Scientist: The target is a putative translational inhibitor protein: MSEKLEAVATSEAPAALGAYSQAVKANGFVFVSGQLGIDPATGELAGESAGEQAAQALKNIKHILDTAGSGIENVCRATIYMKNVEDFHEVDDVYAKVFIGSVKPARVAFGGNDIPKGALVEIDAIAVL

The starting minibinder is: MKRYLVEDDKDREFYIDVYETEDYRVNIYEFDDGNSSVVLFTLRYKKDGKFRYKYIAAPASNVKLVA

Predicted structure:
């Protein structure tokens, strides 16, 4: 075992600007950092709605997982952070259209978050390799 | 402008036009589940002076670029 922790990086998701990685592989899992609905090509939020931002956040997670050698279908845990819990049904509508596999991720979702860059939603994920 | 013909999971066919103005925007996302791909459209449009949002998904095999 040469490395216990392996960083994952891709230009197809927002760059990790700070003391963190886009994701870390360890012990057969991938731990994906919380993703904002930021389009990596523009550096801007993909839209002003929670649903638009959720779609982009999930796309960023997908690209990070694909780079890691996993995939969106291997997500076993997801956390949805919302600024306003009133956005839940809009976010969930998008989320449910993405996680279409027979085994859905374990999940927690909650509002009341001050999210960076004026974002309405942030999503993190843990996947199996 | 791109135009997609979409058949949803209830066999309804409709067109989604992809362009952006101050009052209208569409983004397209594709997700794989290991066996198939799902295409997700996020639509923002203005109605009665307010922005409205619609989120449409279909299997990639049910989505065709037609213009």
């Amino acid at each position: 075992m040469s490395e216990k922790l392996e960083a994952v990086a891709t230009s197809e998701a927002p760059a990790a600007l700070g003391a963190y990685s886009q994701a870390v592989k360890a012990n057969g899992f991938v731990f994906v950092s919380g993703q904002l609905g930021i389009d990596p090509a523009t550096g801007e939020l993909a839209g002003e709605s929670a649903g638009e931002q959720a779609a982009q956040a999930l796309k960023n997670i997908k690209h990070i997982l694909d780079t890691a050698g996993s995939g969106i279908e291997n997500v076993c845990r997801a956390t949805i952070y919302m600024k306003n819990v009133e956005d839940f049904h809009e976010v969930d509508d998008v989320y449910a259209k993405v996680f279409i596999g027979s085994v859905k991720p374990a999940r927690v979702a909650f509002g009341g978050n001050d999210i960076p860059k004026g974002a309405l939603v942030e999503i993190d994920a843990i996947a199996v390799l | 402008m791109k135009r997609y013909l979409v058949e949803d999971d209830k066999d309804r066919e409709f067109y989604i036009d992809v362009y952006e103005t101050e009052d209208y925007r569409v983004n397209i996302y594709e997700f794989d589940d290991g066996n198939s791909s799902v295409v997700l459209f996020t639509l923002r449009y203005k109605k009665d002076g307010k922005f409205r949002y619609k989120y449409i998904a279909a299997p990639a095999s049910n989505v065709k670029l037609v213009a």

Colleague: All structures and outcomes here are computed predictions, not measurements.

Scientist: The first design changes the binder's R to K at position 25 and Y to L at position 29. How does it fare?

Colleague: By the model, it is far less likely to bind than the start. On the binder's third strand, R25 forms salt bridges with target E48 and E52, while Y29 lies against the target's helical A55, Q56 and K59 and hydrogen-bonds to Q56. The variant has no reliable pose. Lysine is shorter and leucine lacks the ring and hydroxyl, so either change could be responsible.

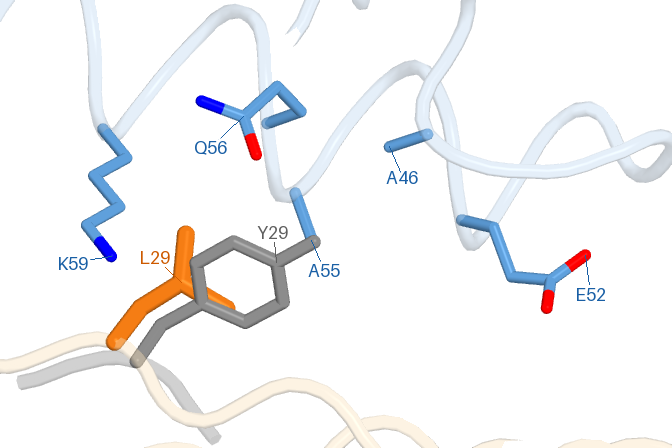
Y to L at position 29, with the old side chain gray, the new one orange, and target A46, E52, A55, Q56 and K59 blue. In every panel, a dashed line is a polar contact in that particular model; the description keeps to bonds found in a majority of the models.

Scientist: What about D to N at position 33?

Colleague: That design is more likely to bind, by the model, and becomes the incumbent. Both side chains rest against I100 in a target loop, so the contacts don't explain the gain. Removing a negative charge near target E73 may help.

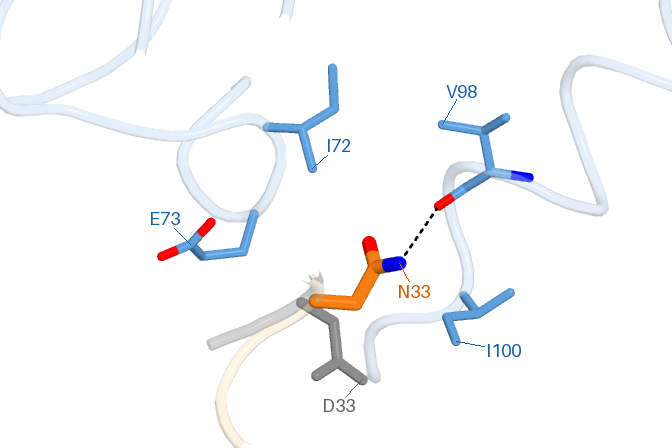
D to N at position 33, with target I72, E73, V98 and I100.

Scientist: Keeping that, what if Y goes to F at both positions 29 and 53?

Colleague: The model makes binding far less likely. The ring at 29 still meets target A55, Q56 and K59, and the ring at 53, on the fifth strand, still meets target E48, S49 and E52. But the hydrogen bonds to Q56 and E48 vanish, and a new contact between binder L40 and target A55 doesn't compensate. At least one hydroxyl probably matters.

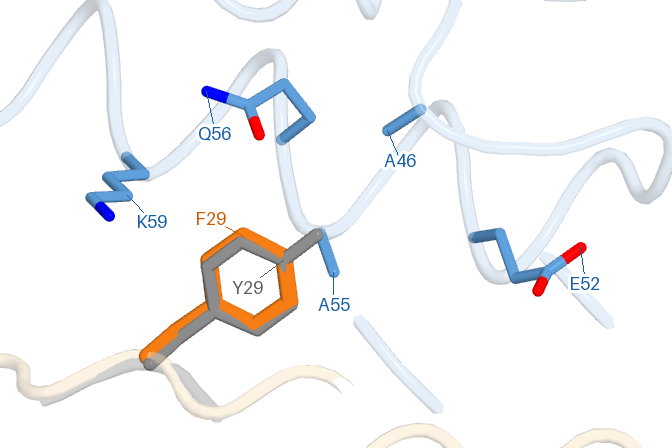
Y to F at position 29, with target A55, Q56 and K59.

Scientist: And D to M at position 32, with L to E at position 40?

Colleague: This is far less likely to bind than the incumbent, according to the model. Binder D32, on the third strand, only grazes target K62, I72 and E73, and L40, on the fourth, brushes target A55, V94, K97 and V98. The variant cannot be placed with confidence. A charge may be unwelcome in that second, largely nonpolar patch, though this pair doesn't separate the changes.

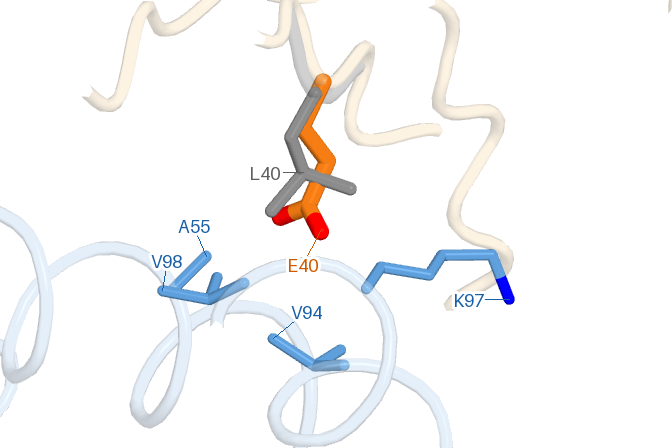
L to E at position 40, laid onto the earlier design's pose, with target A55, V94, K97 and V98.

Scientist: How about N to E at position 33 and Y to N at position 55?

Colleague: The model rates it less likely to bind. Binder E33 keeps target I100 and adds I72 and E73. On the fifth strand, Y55 hydrogen-bonds to target S49 and E90 and covers G51, E90 and V94; the smaller N55 instead bonds to target D93 and touches K97, which binder L40 now meets too. Losing the ring may be the cost, but so may restoring a charge at 33.

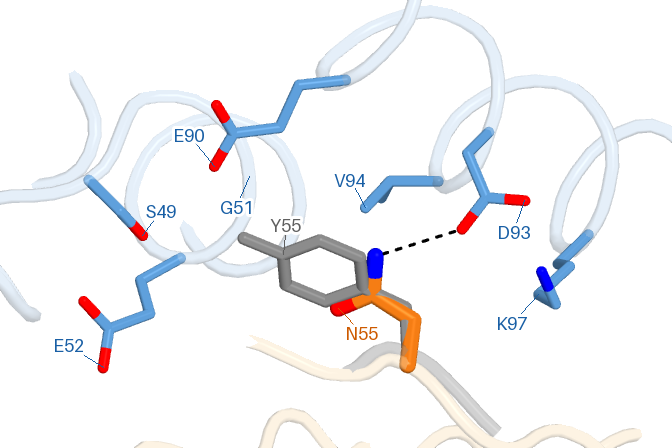
Y to N at position 55, with target S49, G51, E90, D93, V94 and K97.

Scientist: What comes of F to L at position 31 and A to L at position 57?

Colleague: Binding becomes far less likely in the model. Binder F31, on the third strand, nestles among L58, K59, K62 and V98 of the target's helices, and A57, on the fifth, sits against target K97. No dependable pose emerges for the variant. Leucine might fill the first site poorly or crowd the second.

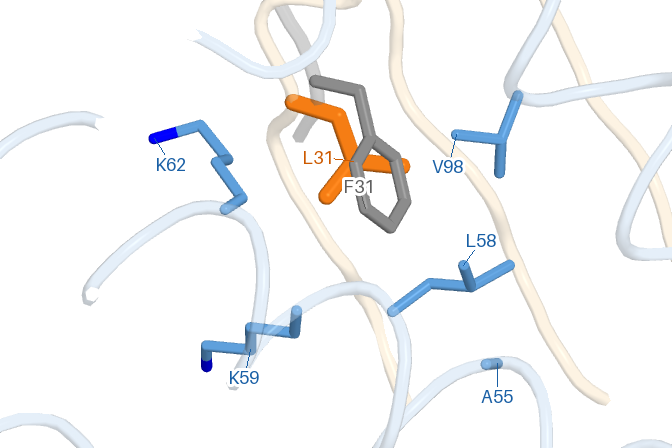
F to L at position 31, laid onto the earlier design's pose, with target L58, K59, K62 and V98.

Scientist: And T to I at position 42 alone?

Colleague: Far less likely to bind, by the model. Either residue at this fourth-strand position touches target E52, but hydrogen bonds disappear elsewhere, from binder Y29 to target Q56 and from binder Y55 to target S49. A bulkier, nonpolar side chain may disturb how the neighbouring tyrosines sit.

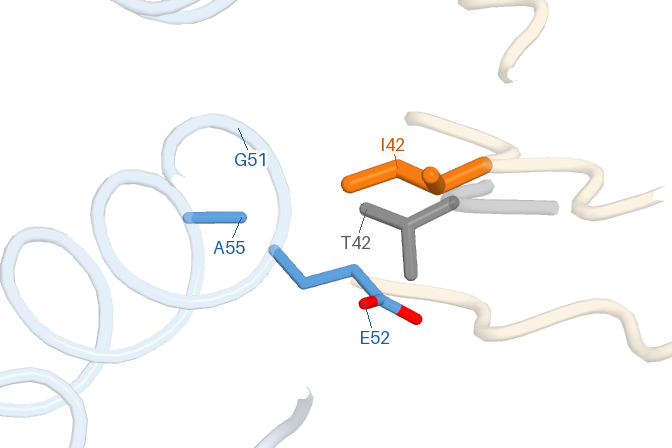
T to I at position 42, with target G51, E52 and A55.

Scientist: Suppose we take R to E at position 25 and A to M at position 57.

Colleague: The model finds that far less likely to bind, and gives it no trustworthy pose. Glutamate puts a negative charge where binder R25 pairs with target E48 and E52, so repulsion is a plausible cause. Methionine also adds bulk where binder A57 meets target K97, and the effects can't be separated.

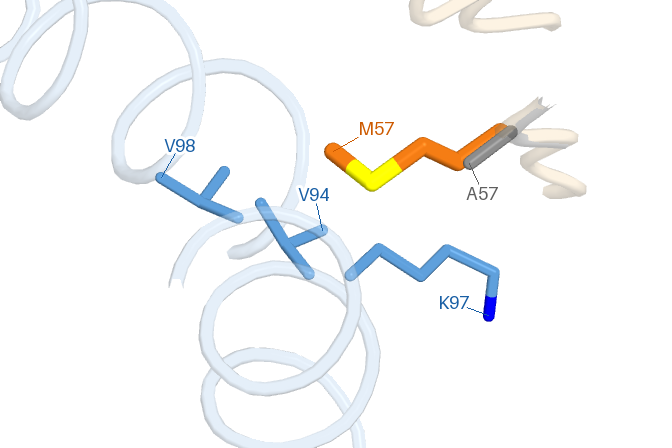
A to M at position 57, laid onto the earlier design's pose, with target V94, K97 and V98.

Scientist: What about R to M at position 25 with T to F at position 42?

Colleague: Its predicted chance of binding falls sharply. Binder F42 reaches beyond target E52 to G51, A55 and V94, and binder N27 and Y29 gain hydrogen bonds to E52. But M25 loses the arginine's salt bridges and finds no lasting partner. Binder R44, F31 and V38 also let go of target E48, K62 and I100, respectively. The new contacts apparently cannot replace the old ones.

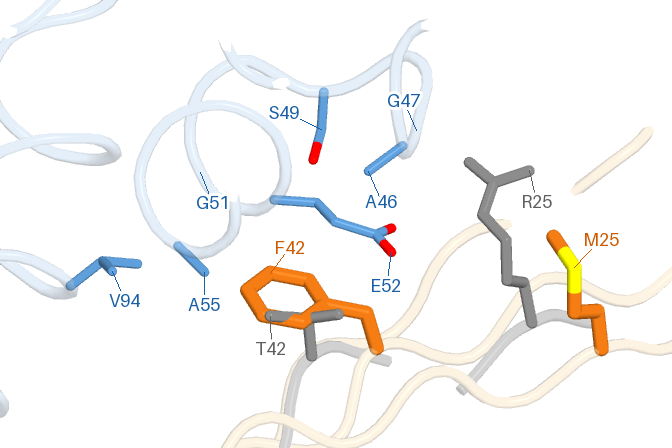
T to F at position 42 and R to M at position 25, with target G51, E52, A55 and V94.

Scientist: How does F to M at position 31 do?

Colleague: It leaves the design far less likely to bind, by the model. Methionine touches the same target residues, L58, K59, K62 and V98, and binder L40 even gains contact with target A55 and K97. The contacts don't account for the drop; perhaps a rigid, flat ring fills this site better than an aliphatic chain.

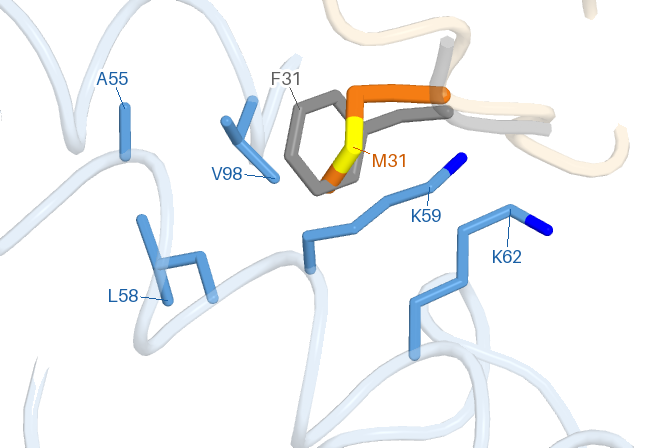
F to M at position 31, with target L58, K59, K62 and V98.

Scientist: And E to D at position 30 with T to Y at position 42?

Colleague: In the model, binding is far less likely. Binder E30, on the third strand, only skims target K62, while T42 rests on target E52. The variant's placement is uncertain. The result fits a preference for a small residue at 42, although shortening the side chain at 30 may contribute.

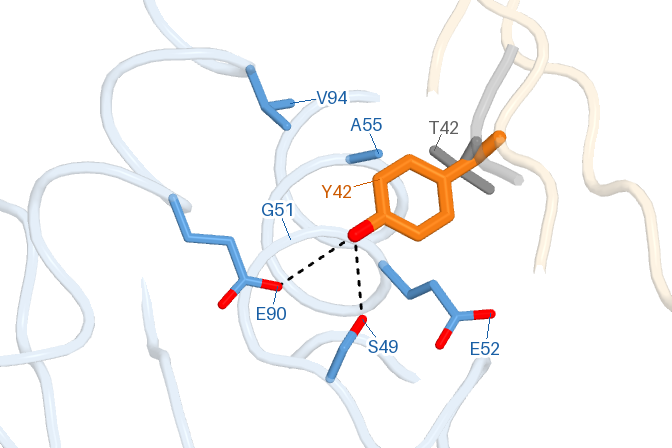
T to Y at position 42, with target S49, G51, E52, A55, E90 and V94.

Scientist: What does L to E at position 40 do by itself?

Colleague: It makes the design far less likely to bind, by the model, with no convincing pose. So this change does harm even with position 32 untouched. Leucine's contact with target A55, V94, K97 and V98 is light, but a carboxylate there would probably have to shed water in mostly nonpolar surroundings.

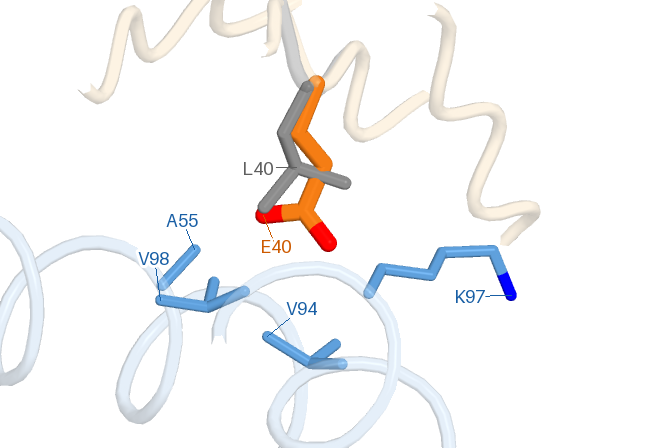
L to E at position 40, laid onto the earlier design's pose, beside target A55, V94, K97 and V98.

Scientist: How about D to N at position 32 and N to Y at position 33?

Colleague: The model judges this more likely to bind, and it becomes the incumbent. Position 32 still only grazes target K62, I72 and E73. Binder Y33 extends from target I100 to I72, E73 and V98, and hydrogen-bonds to the backbone of V98 and I100. A ring with a polar tip seems suited to these nonpolar side chains and available backbone groups, though both changes arrive together.

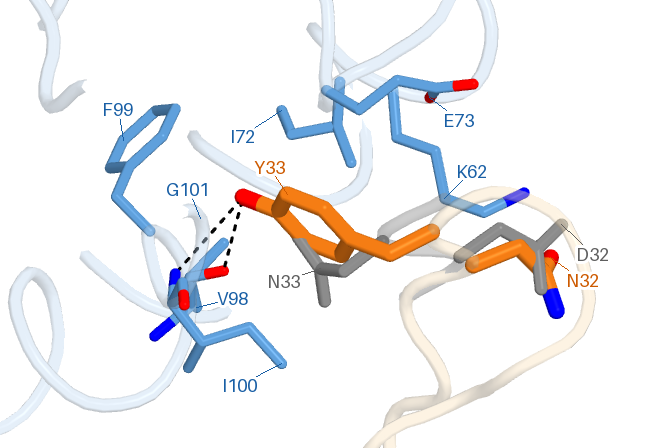
N to Y at position 33 and D to N at position 32, with target K62, I72, E73, V98 and I100.

Scientist: From there, what about E to T at position 7 and L to I at position 43?

Colleague: Binding is more likely, by the model, so both changes carry forward. Position 7 is on the binder's first strand and 43 on its fourth. Neither keeps contact with the target before or after, so the interface offers no explanation.

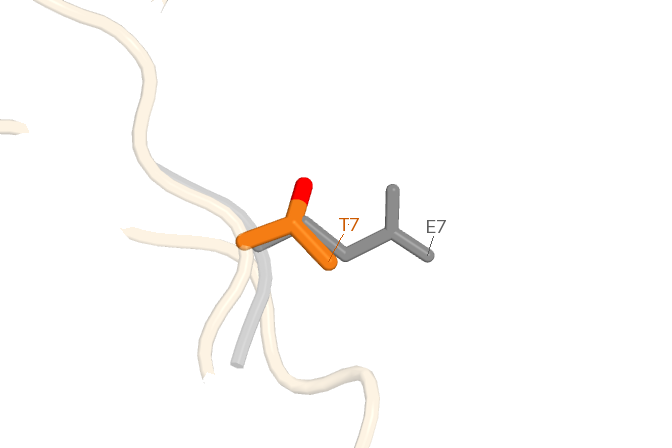
E to T at position 7, with no target residue near enough to draw.

Scientist: And N back to D at position 32?

Colleague: It is about as likely to bind in the model, and the incumbent keeps N32. That asparagine now hydrogen-bonds to target K62. Aspartate makes a salt bridge with K62 but also lies near target D66, so attraction and repulsion may cancel. The tie suggests that Y33 supplies the earlier paired gain.

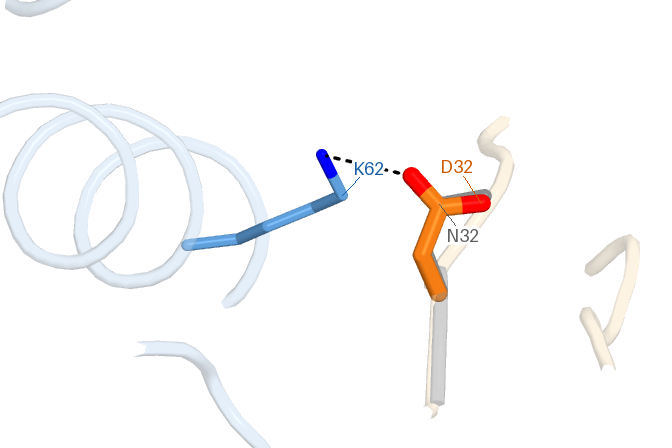
N to D at position 32, with target K62.

Scientist: What happens with D to G at position 11?

Colleague: The modelled likelihood of binding stays about the same, and the incumbent stands. This second-strand position has no lasting contact with the target as either residue, which fits its tolerance for losing a side chain.

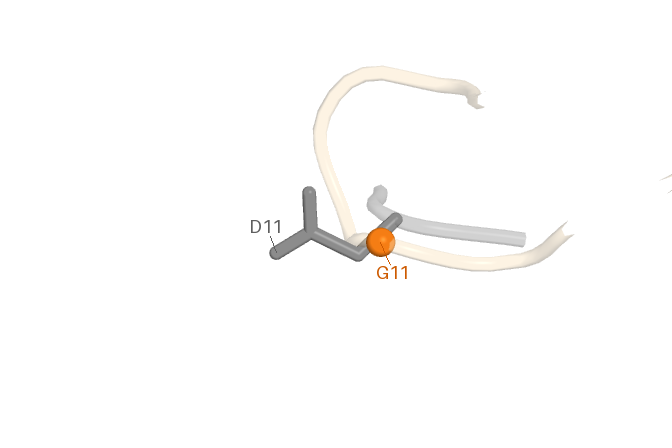
D to G at position 11, with no target residue near enough to draw.

Scientist: And R to Y at position 44 with Y to H at position 53?

Colleague: That design is less likely to bind, by the model. Position 44, on the fourth strand, trades its salt bridge with target E48 for contact with S49 and E52. Position 53 leaves target E48, S49 and E52 and hydrogen-bonds to E90 instead. Binder F31 and Y33 gain contacts, while binder N27 loses its bond to the backbone of target A46, and binder L40 and Y55 lose some packing. Both changes abandon target E48, which may be the main cost.

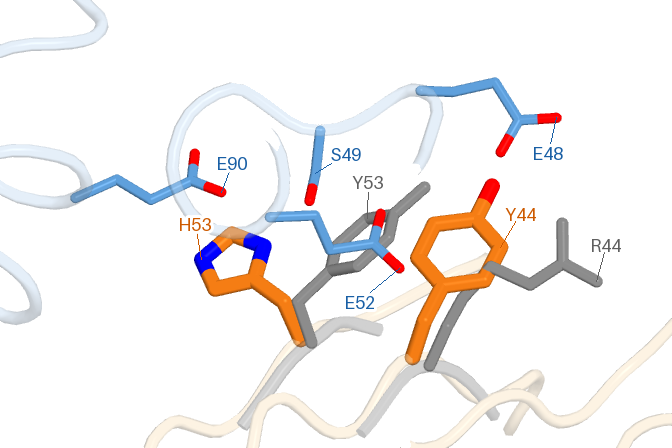
Y to H at position 53 and R to Y at position 44, with target E48, S49, E52 and E90.

Scientist: What about Y to R at position 29?

Colleague: The model makes it far less likely to bind. Arginine gives up the tyrosine's hold on target A55, Q56 and K59 and bonds to the backbone of target A46, which binder N27 releases. The pose shifts: binder F31 and Y33 pick up contacts around target A55, and binder R25 loses its salt bridges to target E48 and E52. The tyrosine probably helps keep the sheet aligned on the helix.

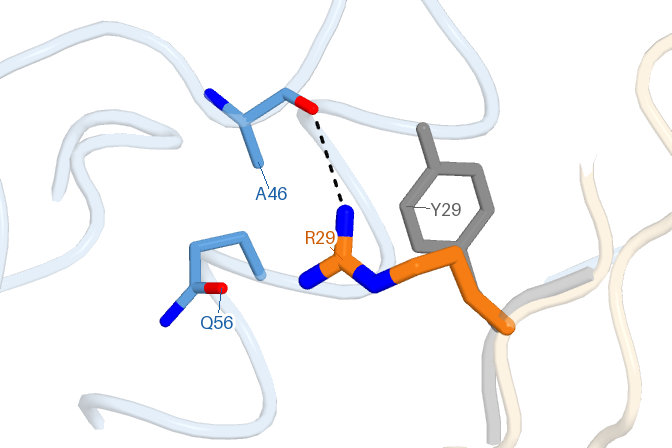
Y to R at position 29, with the old binder laid onto the new pose and target A46 and Q56 drawn.

Scientist: Which design ranks highest overall?

Colleague: The incumbent, which by the model is far more likely to bind than the start and has a confidently predicted interface. It carries E to T at position 7, D to N at position 32, D to Y at position 33 and L to I at position 43.

Its sequence is: MKRYLVTDDKDREFYIDVYETEDYRVNIYEFNYGNSSVVLFTIRYKKDGKFRYKYIAAPASNVKLVA

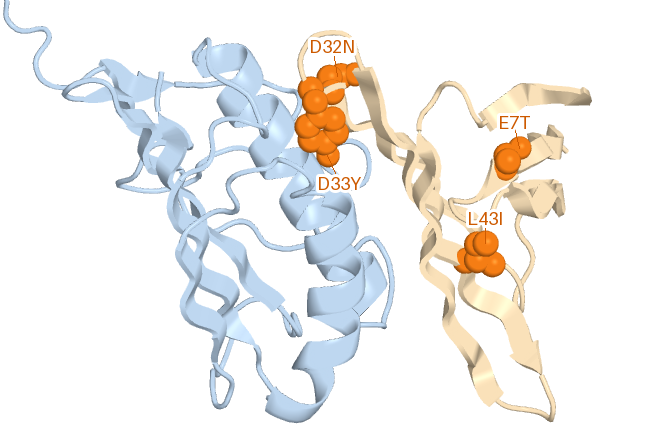
The final complex, with the target pale blue, the binder pale orange and side chains that differ from the start as orange spheres.

Scientist: So what does this target want from a binder?

Colleague: The predictions favor a sheet that presents aromatic side chains from its third and fifth strands. Binder F31 fills the site among target L58, K59, K62 and V98. Tyrosines suit places that offer both packing and a hydrogen bond: binder Y29 with target Q56, Y33 with the backbone of target V98, Y53 with target E48, and Y55 with target S49 and E90.

They also favor arginines at binder positions 25 and 44 facing the target's acidic E48 and E52 patch, a small polar threonine at 42 and a nonpolar leucine at 40. Position 32 accepts asparagine or aspartate. The evidence for 25, 44, 53 and 55, and for keeping alanine at 57, comes only from paired changes and is less firm.

The predictions argue against a negative charge at 40, added bulk at 42, replacing the rings at 29 and 31, and removing the hydroxyls at 29 and 53 together.